Redesigning an antibody Fv against a PIN-family toxin component from Cytophagales

Target sequence: MSKKPRIVIDPNLLASVLIGGRTRTHFYELLEVADQIDICYADELVAEVEALPRHSYFQQKGIDEAITHQFLTLFTSLSLKVFVTSKVKVGRDENDFYLLSLCRDARADYLLTGDPDLLILGGYGQTKILRFPEILELLPDILKTE
Starting Fv, heavy then light chain: VH: QVQLKESGPGLVAPSQSLSITCTVSGFSFTGDSDNWVRQPPGKGLEWLGMIRHSGKTSYNSALKSRLSISKDNSKSQVFLKMNSLHTDDTARYYCARTFYDYDTYWGQGTTLTVSS VL: DIQMTQSPASLSASVGETVTITCRASGNIGDYVAWYQQKQGKSPQLLVYYAGDLADGVPSRFSGSGSGTQYSLKINSLQPEDFGSYYCQHNYTSTLTFGGGTKLEIK

Predicted complex (target, then binder):
Amino acid sequence: MSKKPRIVIDPNLLASVLIGGRTRTHFYELLEVADQIDICYADELVAEVEALPRHSYFQQKGIDEAITHQFLTLFTSLSLKVFVTSKVKVGRDENDFYLLSLCRDARADYLLTGDPDLLILGGYGQTKILRFPEILELLPDILKTE
Amino acid sequence: QVQLKESGPGLVAPSQSLSITCTVSGFSFTGDSDNWVRQPPGKGLEWLGMIRHSGKTSYNSALKSRLSISKDNSKSQVFLKMNSLHTDDTARYYCARTFYDYDTYWGQGTTLTVSS
Amino acid sequence: DIQMTQSPASLSASVGETVTITCRASGNIGDYVAWYQQKQGKSPQLLVYYAGDLADGVPSRFSGSGSGTQYSLKINSLQPEDFGSYYCQHNYTSTLTFGGGTKLEIK
């Protein structure tokens, strides 16, 4: 009956993991239970993260294409690939919400994001939209639920 | 390296409209947002609004009825329009590009004086 | 919009002292707080994001802390170059707001 929760992570949080700080700590905490969850991704998400080293901020920090590729290799090895085919409309202003399409096609239980435009929705279908620390607070109860 | 430069009219009469252009050098990524912030003389910073890479906008609620932000990606320009100017709209106007939440590049600002 | 109430409005301190500036939000902002420094005649510069993460190149004498609705910026061992104004800002919602600012004068 109970299956592993399916989680989509906004690439802007993955960018923050590459940078460091508290978001990297949150990601390591999530990985402590990686065998009890399914992290889902799509080619569009990989492409966004692959583009980050072109930004001067990443270049200045020495986060180059090789480091990004290493991270993506690890990330994708721990994750389930999903092919995005759904088109999602959220009101009349939906243009770049492929994350919601990914959530639909992955049947995601959670979307982790810092984007206030996504967070204001609260949810999409069965997907709850949360900030990274919020899922960490809920994980003990989520993983207990059979 | 990202550089921003504001260009505006300098002096405008009350009740008229303001148009300021921000020219941004550098590639825009999905995580970039372009913000408008103003600072009246001797006072603090006031956020006016932003436009995301996608074109989605948000505005300071107190000023929303008078503000419009748009952009032209082909020219790397971001535009601020403000209607129905008052003398207390006199301020230095900045554009700023935020990369996600951990880096922000600011223009030098341009001064607007609203006076008859 | 979530309002940010910043205190004190002005502060004088000597080189080597430790100062703390506070910011209170009118609602929970989930640690999505940034701190900016603005030196006279210059554009603002980011010091701290996500309540406690230092921006690139910021000296470790700066630190941010807090949770919920109350946040602080602490400057240990003040240096002459720390003179200026400081602003908090939340980015928890799509409508950002700045605190009123704190003018820090070094004796």

The target is a putative toxin component of a toxin-antitoxin system, from the PIN family. Residues are numbered sequentially along each chain shown, not by an antibody scheme. Both the interfaces and the shifts in binding described here come from a model's scoring of predicted structures; nothing has been measured.

The site mixes greasy and charged surface. In the starting model, heavy CDR-H3 covers target N12, A15, I19, L52, Y57 and F58, with Y100 and Y102 doing much of the work. Heavy R52 pairs with the acidic D115 and D117. The light chain sits by basic residues: D31 and Y50 meet R22, D56 meets K61, and Y92 meets R131. Each design below is compared with the reference, meaning the best design so far.

1. The first design makes one replacement in light CDR-L3, Y92E. It ranks far lower, so the starting Fv remains the reference. Y92 packs against target R131 and hydrogen-bonds to it through both backbone and side chain; E92 hardly contacts it. Contacts from heavy Y100 to L52 and from the light Y50 backbone to R22 also disappear. The glutamate's charge should suit an arginine, but it apparently doesn't make up for the lost aromatic packing.

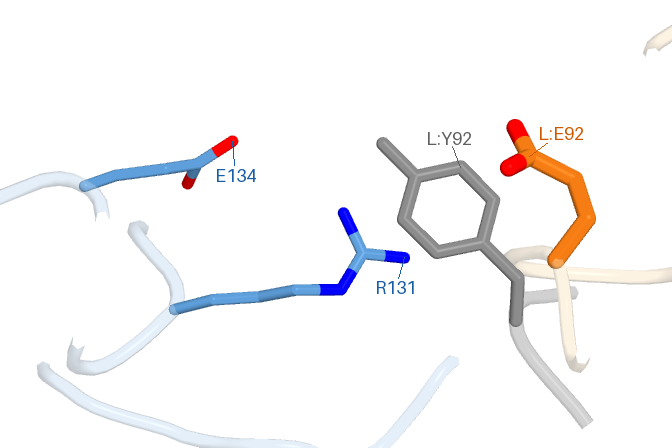
Light Y92E near target R131 and E134, with the old side chain in gray, the new one in orange and the target's residues in blue. The close-ups each come from a single predicted structure, whose polar contacts are dashed; the discussion ignores those that don't recur across predictions.

2. The next design carries heavy S54N, in CDR-H2. Predicted binding is essentially unchanged, and the reference stays. Serine has only a marginal contact with target N95, and so does asparagine. One small polar side chain replaces another at the edge of the interface, which probably explains the flat result.

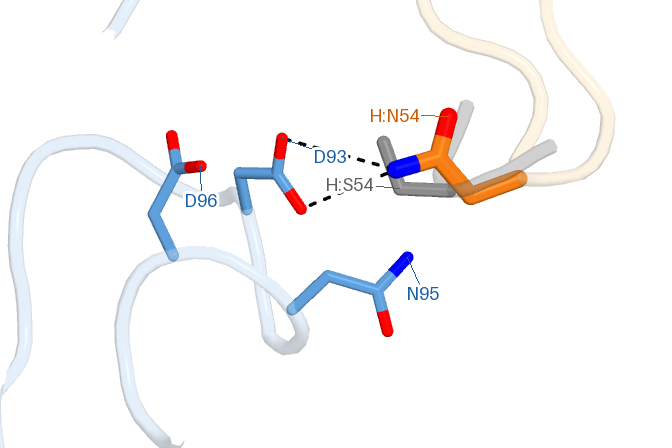
Heavy S54N with target D93, N95 and D96.

3. This design combines heavy Y100F + heavy D103R in CDR-H3 with light S94N in CDR-L3. It is expected to reduce affinity severely, and the reference is kept. In the reference, Y100 packs on N12, A15 and L52, D103 on Y57, and light S94 hydrogen-bonds to D117. The model finds no reliable placement for the new design, so its contacts can't explain the drop or divide the blame.

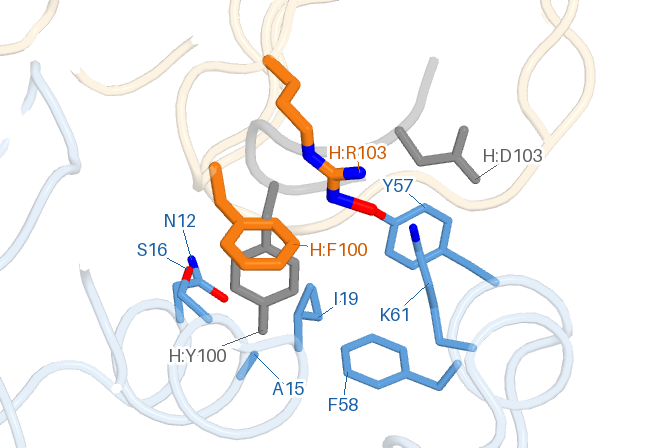
Heavy Y100F and D103R around target N12, A15, S16, I19, Y57, F58 and K61.

4. Three aromatic residues change together: heavy Y102W + heavy Y105H + light Y92Q. The design ranks lower, and the reference stands. Y102 packs on S16, I19 and Y57, whereas W102 keeps only a hydrogen bond to S16. H105 loses the packing on H55, and Q92 holds R131 only through its backbone. Heavy Y100 gains F58 and D103 gains a hydrogen bond to Y57, but the net loss of aromatic packing may outweigh both.

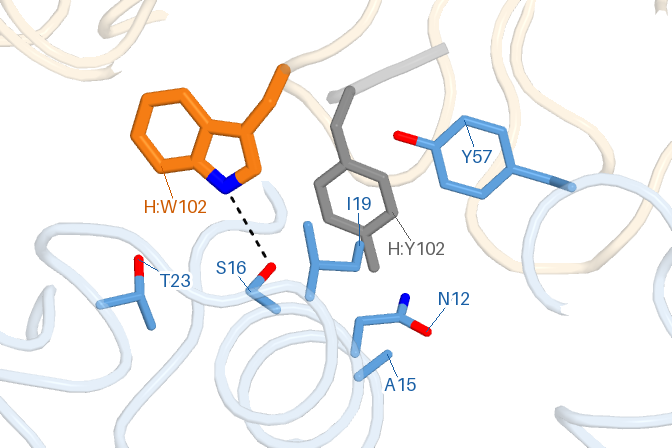
Heavy Y102W beside target N12, A15, S16, I19, T23 and Y57.

5. The light chain alone is altered here, with Y50S in CDR-L2 and Y92L + S94A in CDR-L3. Predicted binding is far weaker, and the reference doesn't move. Y50 normally packs on R22 and H26 and hydrogen-bonds to both, Y92 holds R131, and S94 reaches D117. Again no dependable pose emerges, so the three effects can't be separated.

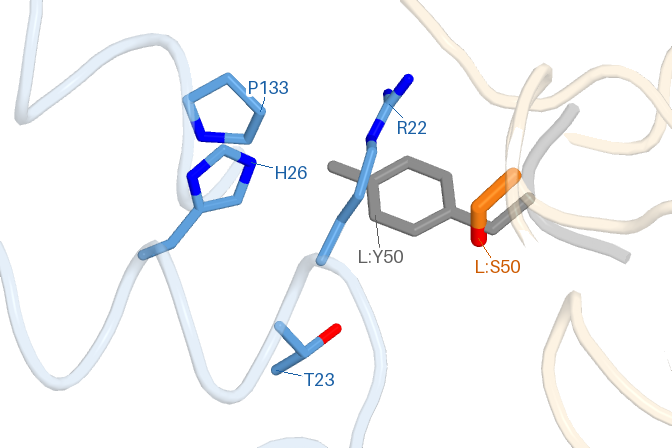
Light Y50S near target R22, T23, H26 and P133.

6. Light D31Q in CDR-L1 is paired with light A51Y in CDR-L2. The pair ranks lower and is dropped. D31 forms a salt bridge with R22, while Q31 makes no steady contact. Y51 does pack on R22 and hydrogen-bond to it, but the Y50 backbone loses its own bond to that residue. One reading is that a neutral glutamine forfeits a charge pairing the new tyrosine doesn't replace.

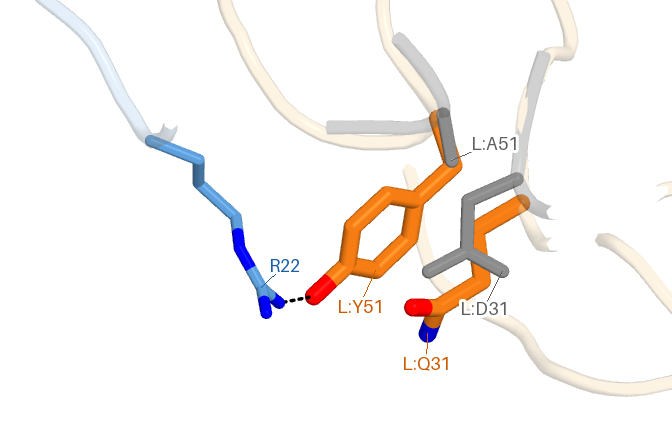
Light A51Y and D31Q around target R22.

7. Heavy Y102A is a lone replacement in CDR-H3. The design ranks higher and becomes the new reference. A102 still touches I19 but gives up S16 and Y57. Elsewhere, heavy T30 reaches N95, S54 reaches D93 and Y100 adds F58. The smaller side chain may let neighboring residues settle closer, which would also fit the poor showing of the bulky W102, though that came with other changes.

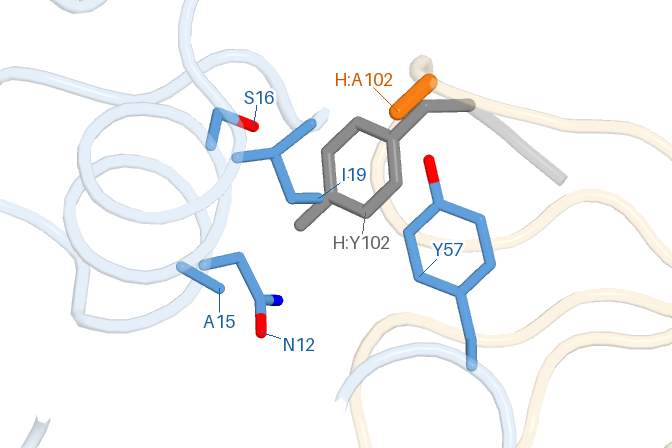
Heavy Y102A with target N12, A15, S16, I19 and Y57.

8. Heavy K56N in CDR-H2 joins light S94P in CDR-L3. Together they are expected to enhance affinity, and this design takes over as the reference. K56 has salt bridges to D96 and D117; N56 keeps D117 through a hydrogen bond and packing. P94 packs on P116, where serine made only slight contact. Heavy R52 also gains P116, and S54 a hydrogen bond to D117. Losing a lysine beside acidic residues would not by itself suggest a gain, and the contacts don't show which replacement matters.

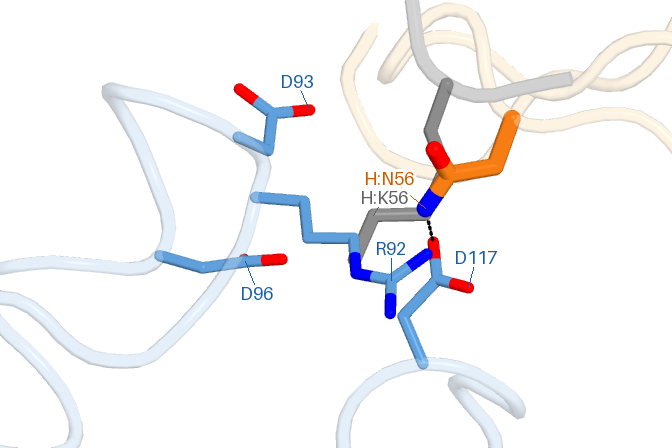
Heavy K56N near target R92, D93, D96 and D117.

9. Three replacements are tried: heavy G31R in CDR-H1, heavy F99L in CDR-H3 and light Y50L. Predicted binding is much weaker, and the reference holds. G31's backbone hydrogen bond to N12 gives way to R31 salt bridges with D10, D96 and D115. L99 still packs on Y57, but L50 retains only the backbone bond to R22. The whole pose shifts, so new charge pairs evidently don't guarantee a better predicted fit.

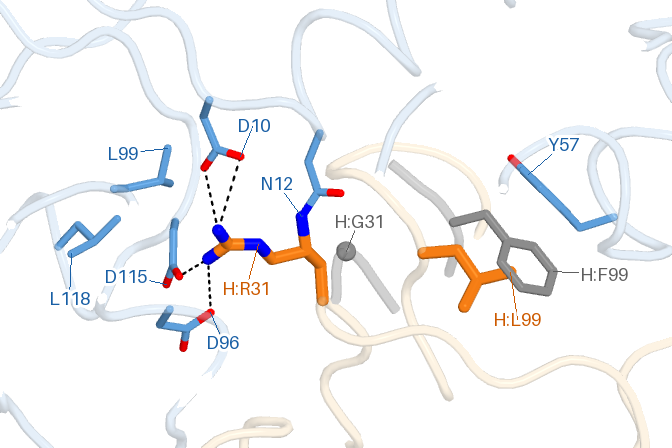
Heavy G31R and F99L among target D10, N12, Y57, D96, L99, D115 and L118.

10. Heavy F29D + heavy G31Y in CDR-H1 come with light D53E in CDR-L2. This design ranks far lower and is set aside. F29 packs on L52 and H55; D29 keeps only H55, now with a hydrogen bond. Y31 finds no steady partner, whereas E53 preserves D53's contacts with G21 and R22. The pose moves again, costing the T30 bond to N12 and the S54 bond to D117. A charged residue in place of F29 may be part of the problem.

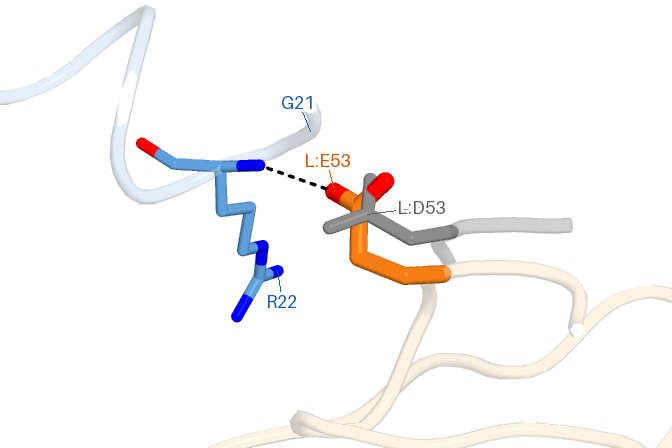
Light D53E with target G21 and R22.

11. Heavy G31D + heavy D103E are combined with light D53N. The expected loss of affinity is large, so the reference is unchanged. It relies on G31's backbone bond to N12, D103's packing on Y57, and D53's packing on G21 and R22 plus a hydrogen bond to the R22 backbone. The new design has no trustworthy pose, leaving the cause open.

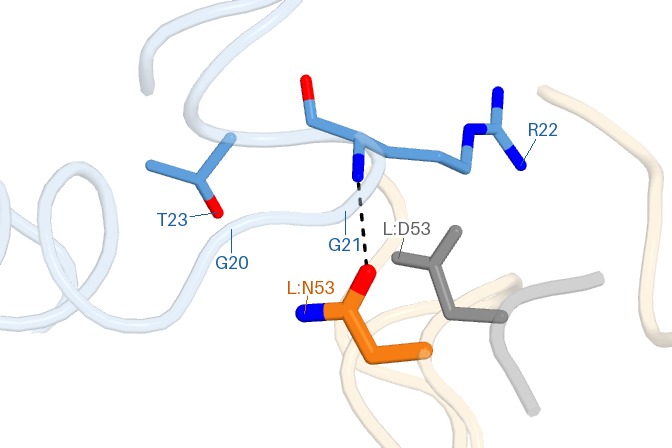
Light D53N near target G20, G21, R22 and T23.

12. Heavy D32Q, heavy R52K and light Y32F change together. The result ranks far lower, and the reference survives. Q32 loses D32's hydrogen bond to H55. K52 keeps the salt bridge to D117 and adds D93 and D115, but leaves P116. F32 still packs on R131 and adds G114. Bonds from T30 to N12 and S54 to D117 vanish too, so lost polar contacts are a plausible cause.

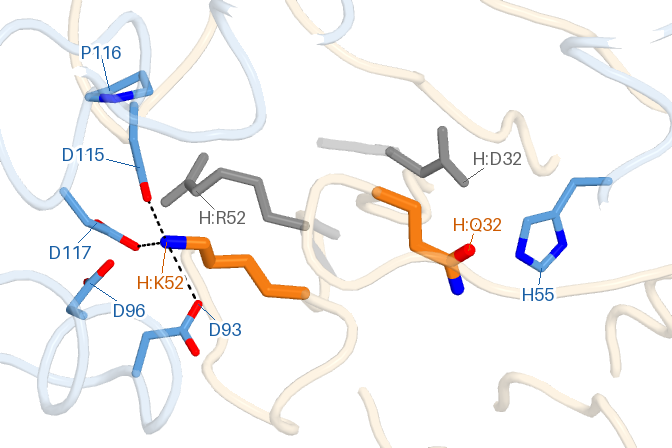
Heavy R52K and D32Q around target H55, D93, D96, D115, P116 and D117.

13. Heavy F29L, heavy D101E in CDR-H3 and light G30Y in CDR-L1 arrive together. The design ranks higher and becomes the reference. L29 trades L52 for Y57 while keeping H55. E101 forms a salt bridge with R131, which D101 did not. Y30, where glycine had no steady contact, packs on P133, E134 and E137 and hydrogen-bonds to E137. The added contacts plausibly help, but the three contributions remain unseparated.

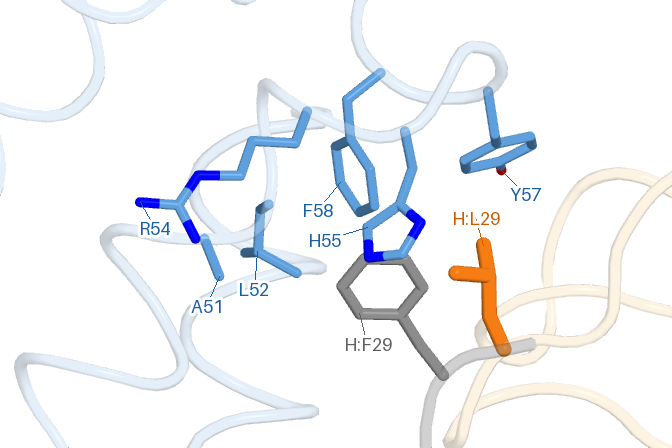
Heavy F29L with target A51, L52, R54, H55, Y57 and F58.

14. Heavy L29H stands alone. It ranks about level with the reference, which is retained. H29 stays on H55, adding a hydrogen bond but losing Y57. T30 gains bonds to N12 and E48, while F27 lets go of Y57. Polar gains and lost packing may roughly cancel.

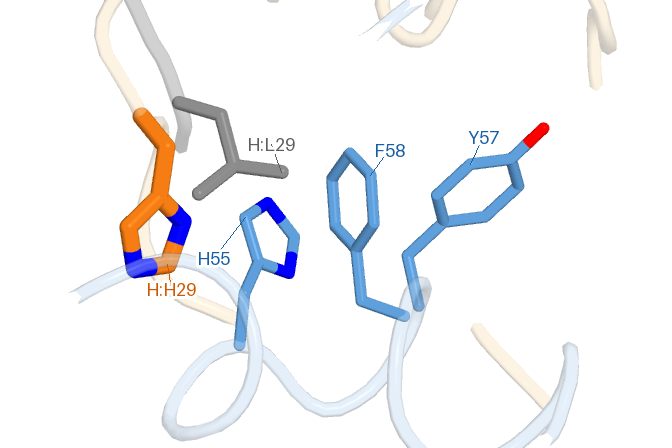
Heavy L29H beside target H55, Y57 and F58.

The best design overall therefore carries heavy F29L, K56N, D101E and Y102A with light G30Y and S94P, and its predicted binding is far stronger than the starting Fv's.

Best design, heavy then light chain: VH: QVQLKESGPGLVAPSQSLSITCTVSGFSLTGDSDNWVRQPPGKGLEWLGMIRHSGNTSYNSALKSRLSISKDNSKSQVFLKMNSLHTDDTARYYCARTFYEADTYWGQGTTLTVSS VL: DIQMTQSPASLSASVGETVTITCRASGNIYDYVAWYQQKQGKSPQLLVYYAGDLADGVPSRFSGSGSGTQYSLKINSLQPEDFGSYYCQHNYTPTLTFGGGTKLEIK

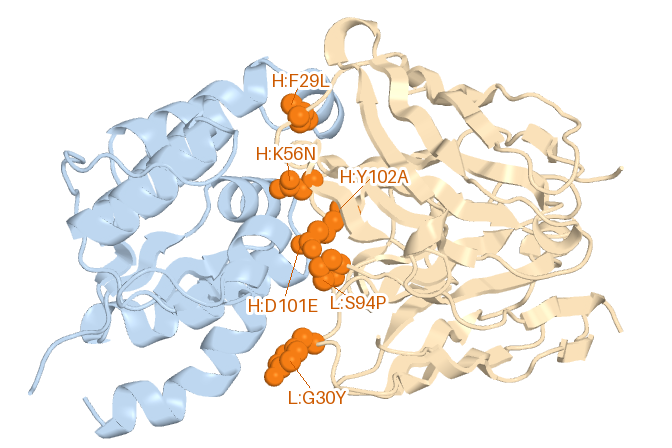
The whole final complex, with the target in pale blue, the binder in pale orange and the side chains that differ from the start as orange spheres.

What the predictions favor is a binder that matches each patch of this target. On the heavy chain, Y100 and F99 supply aromatic packing around N12, A15, Y57 and F58, and position 102 wants a small side chain. R52 suits D117 and P116, with polar S54 and N56 alongside. Position 29 tolerates leucine or histidine about equally, while aspartate appeared only in a failing combination. On the light chain, Y92 is the clearest residue to keep: glutamate failed there alone, and glutamine and leucine failed in combinations. Y50, D31 and D53 look worth keeping around R22, and so does heavy G31 near N12, though their replacements were never tested alone. Light Y30 and P94 and heavy E101 are promising, with the same caution. Above all, avoid trading established contacts for extra charge: several designs gained salt bridges or kept them and still ranked lower.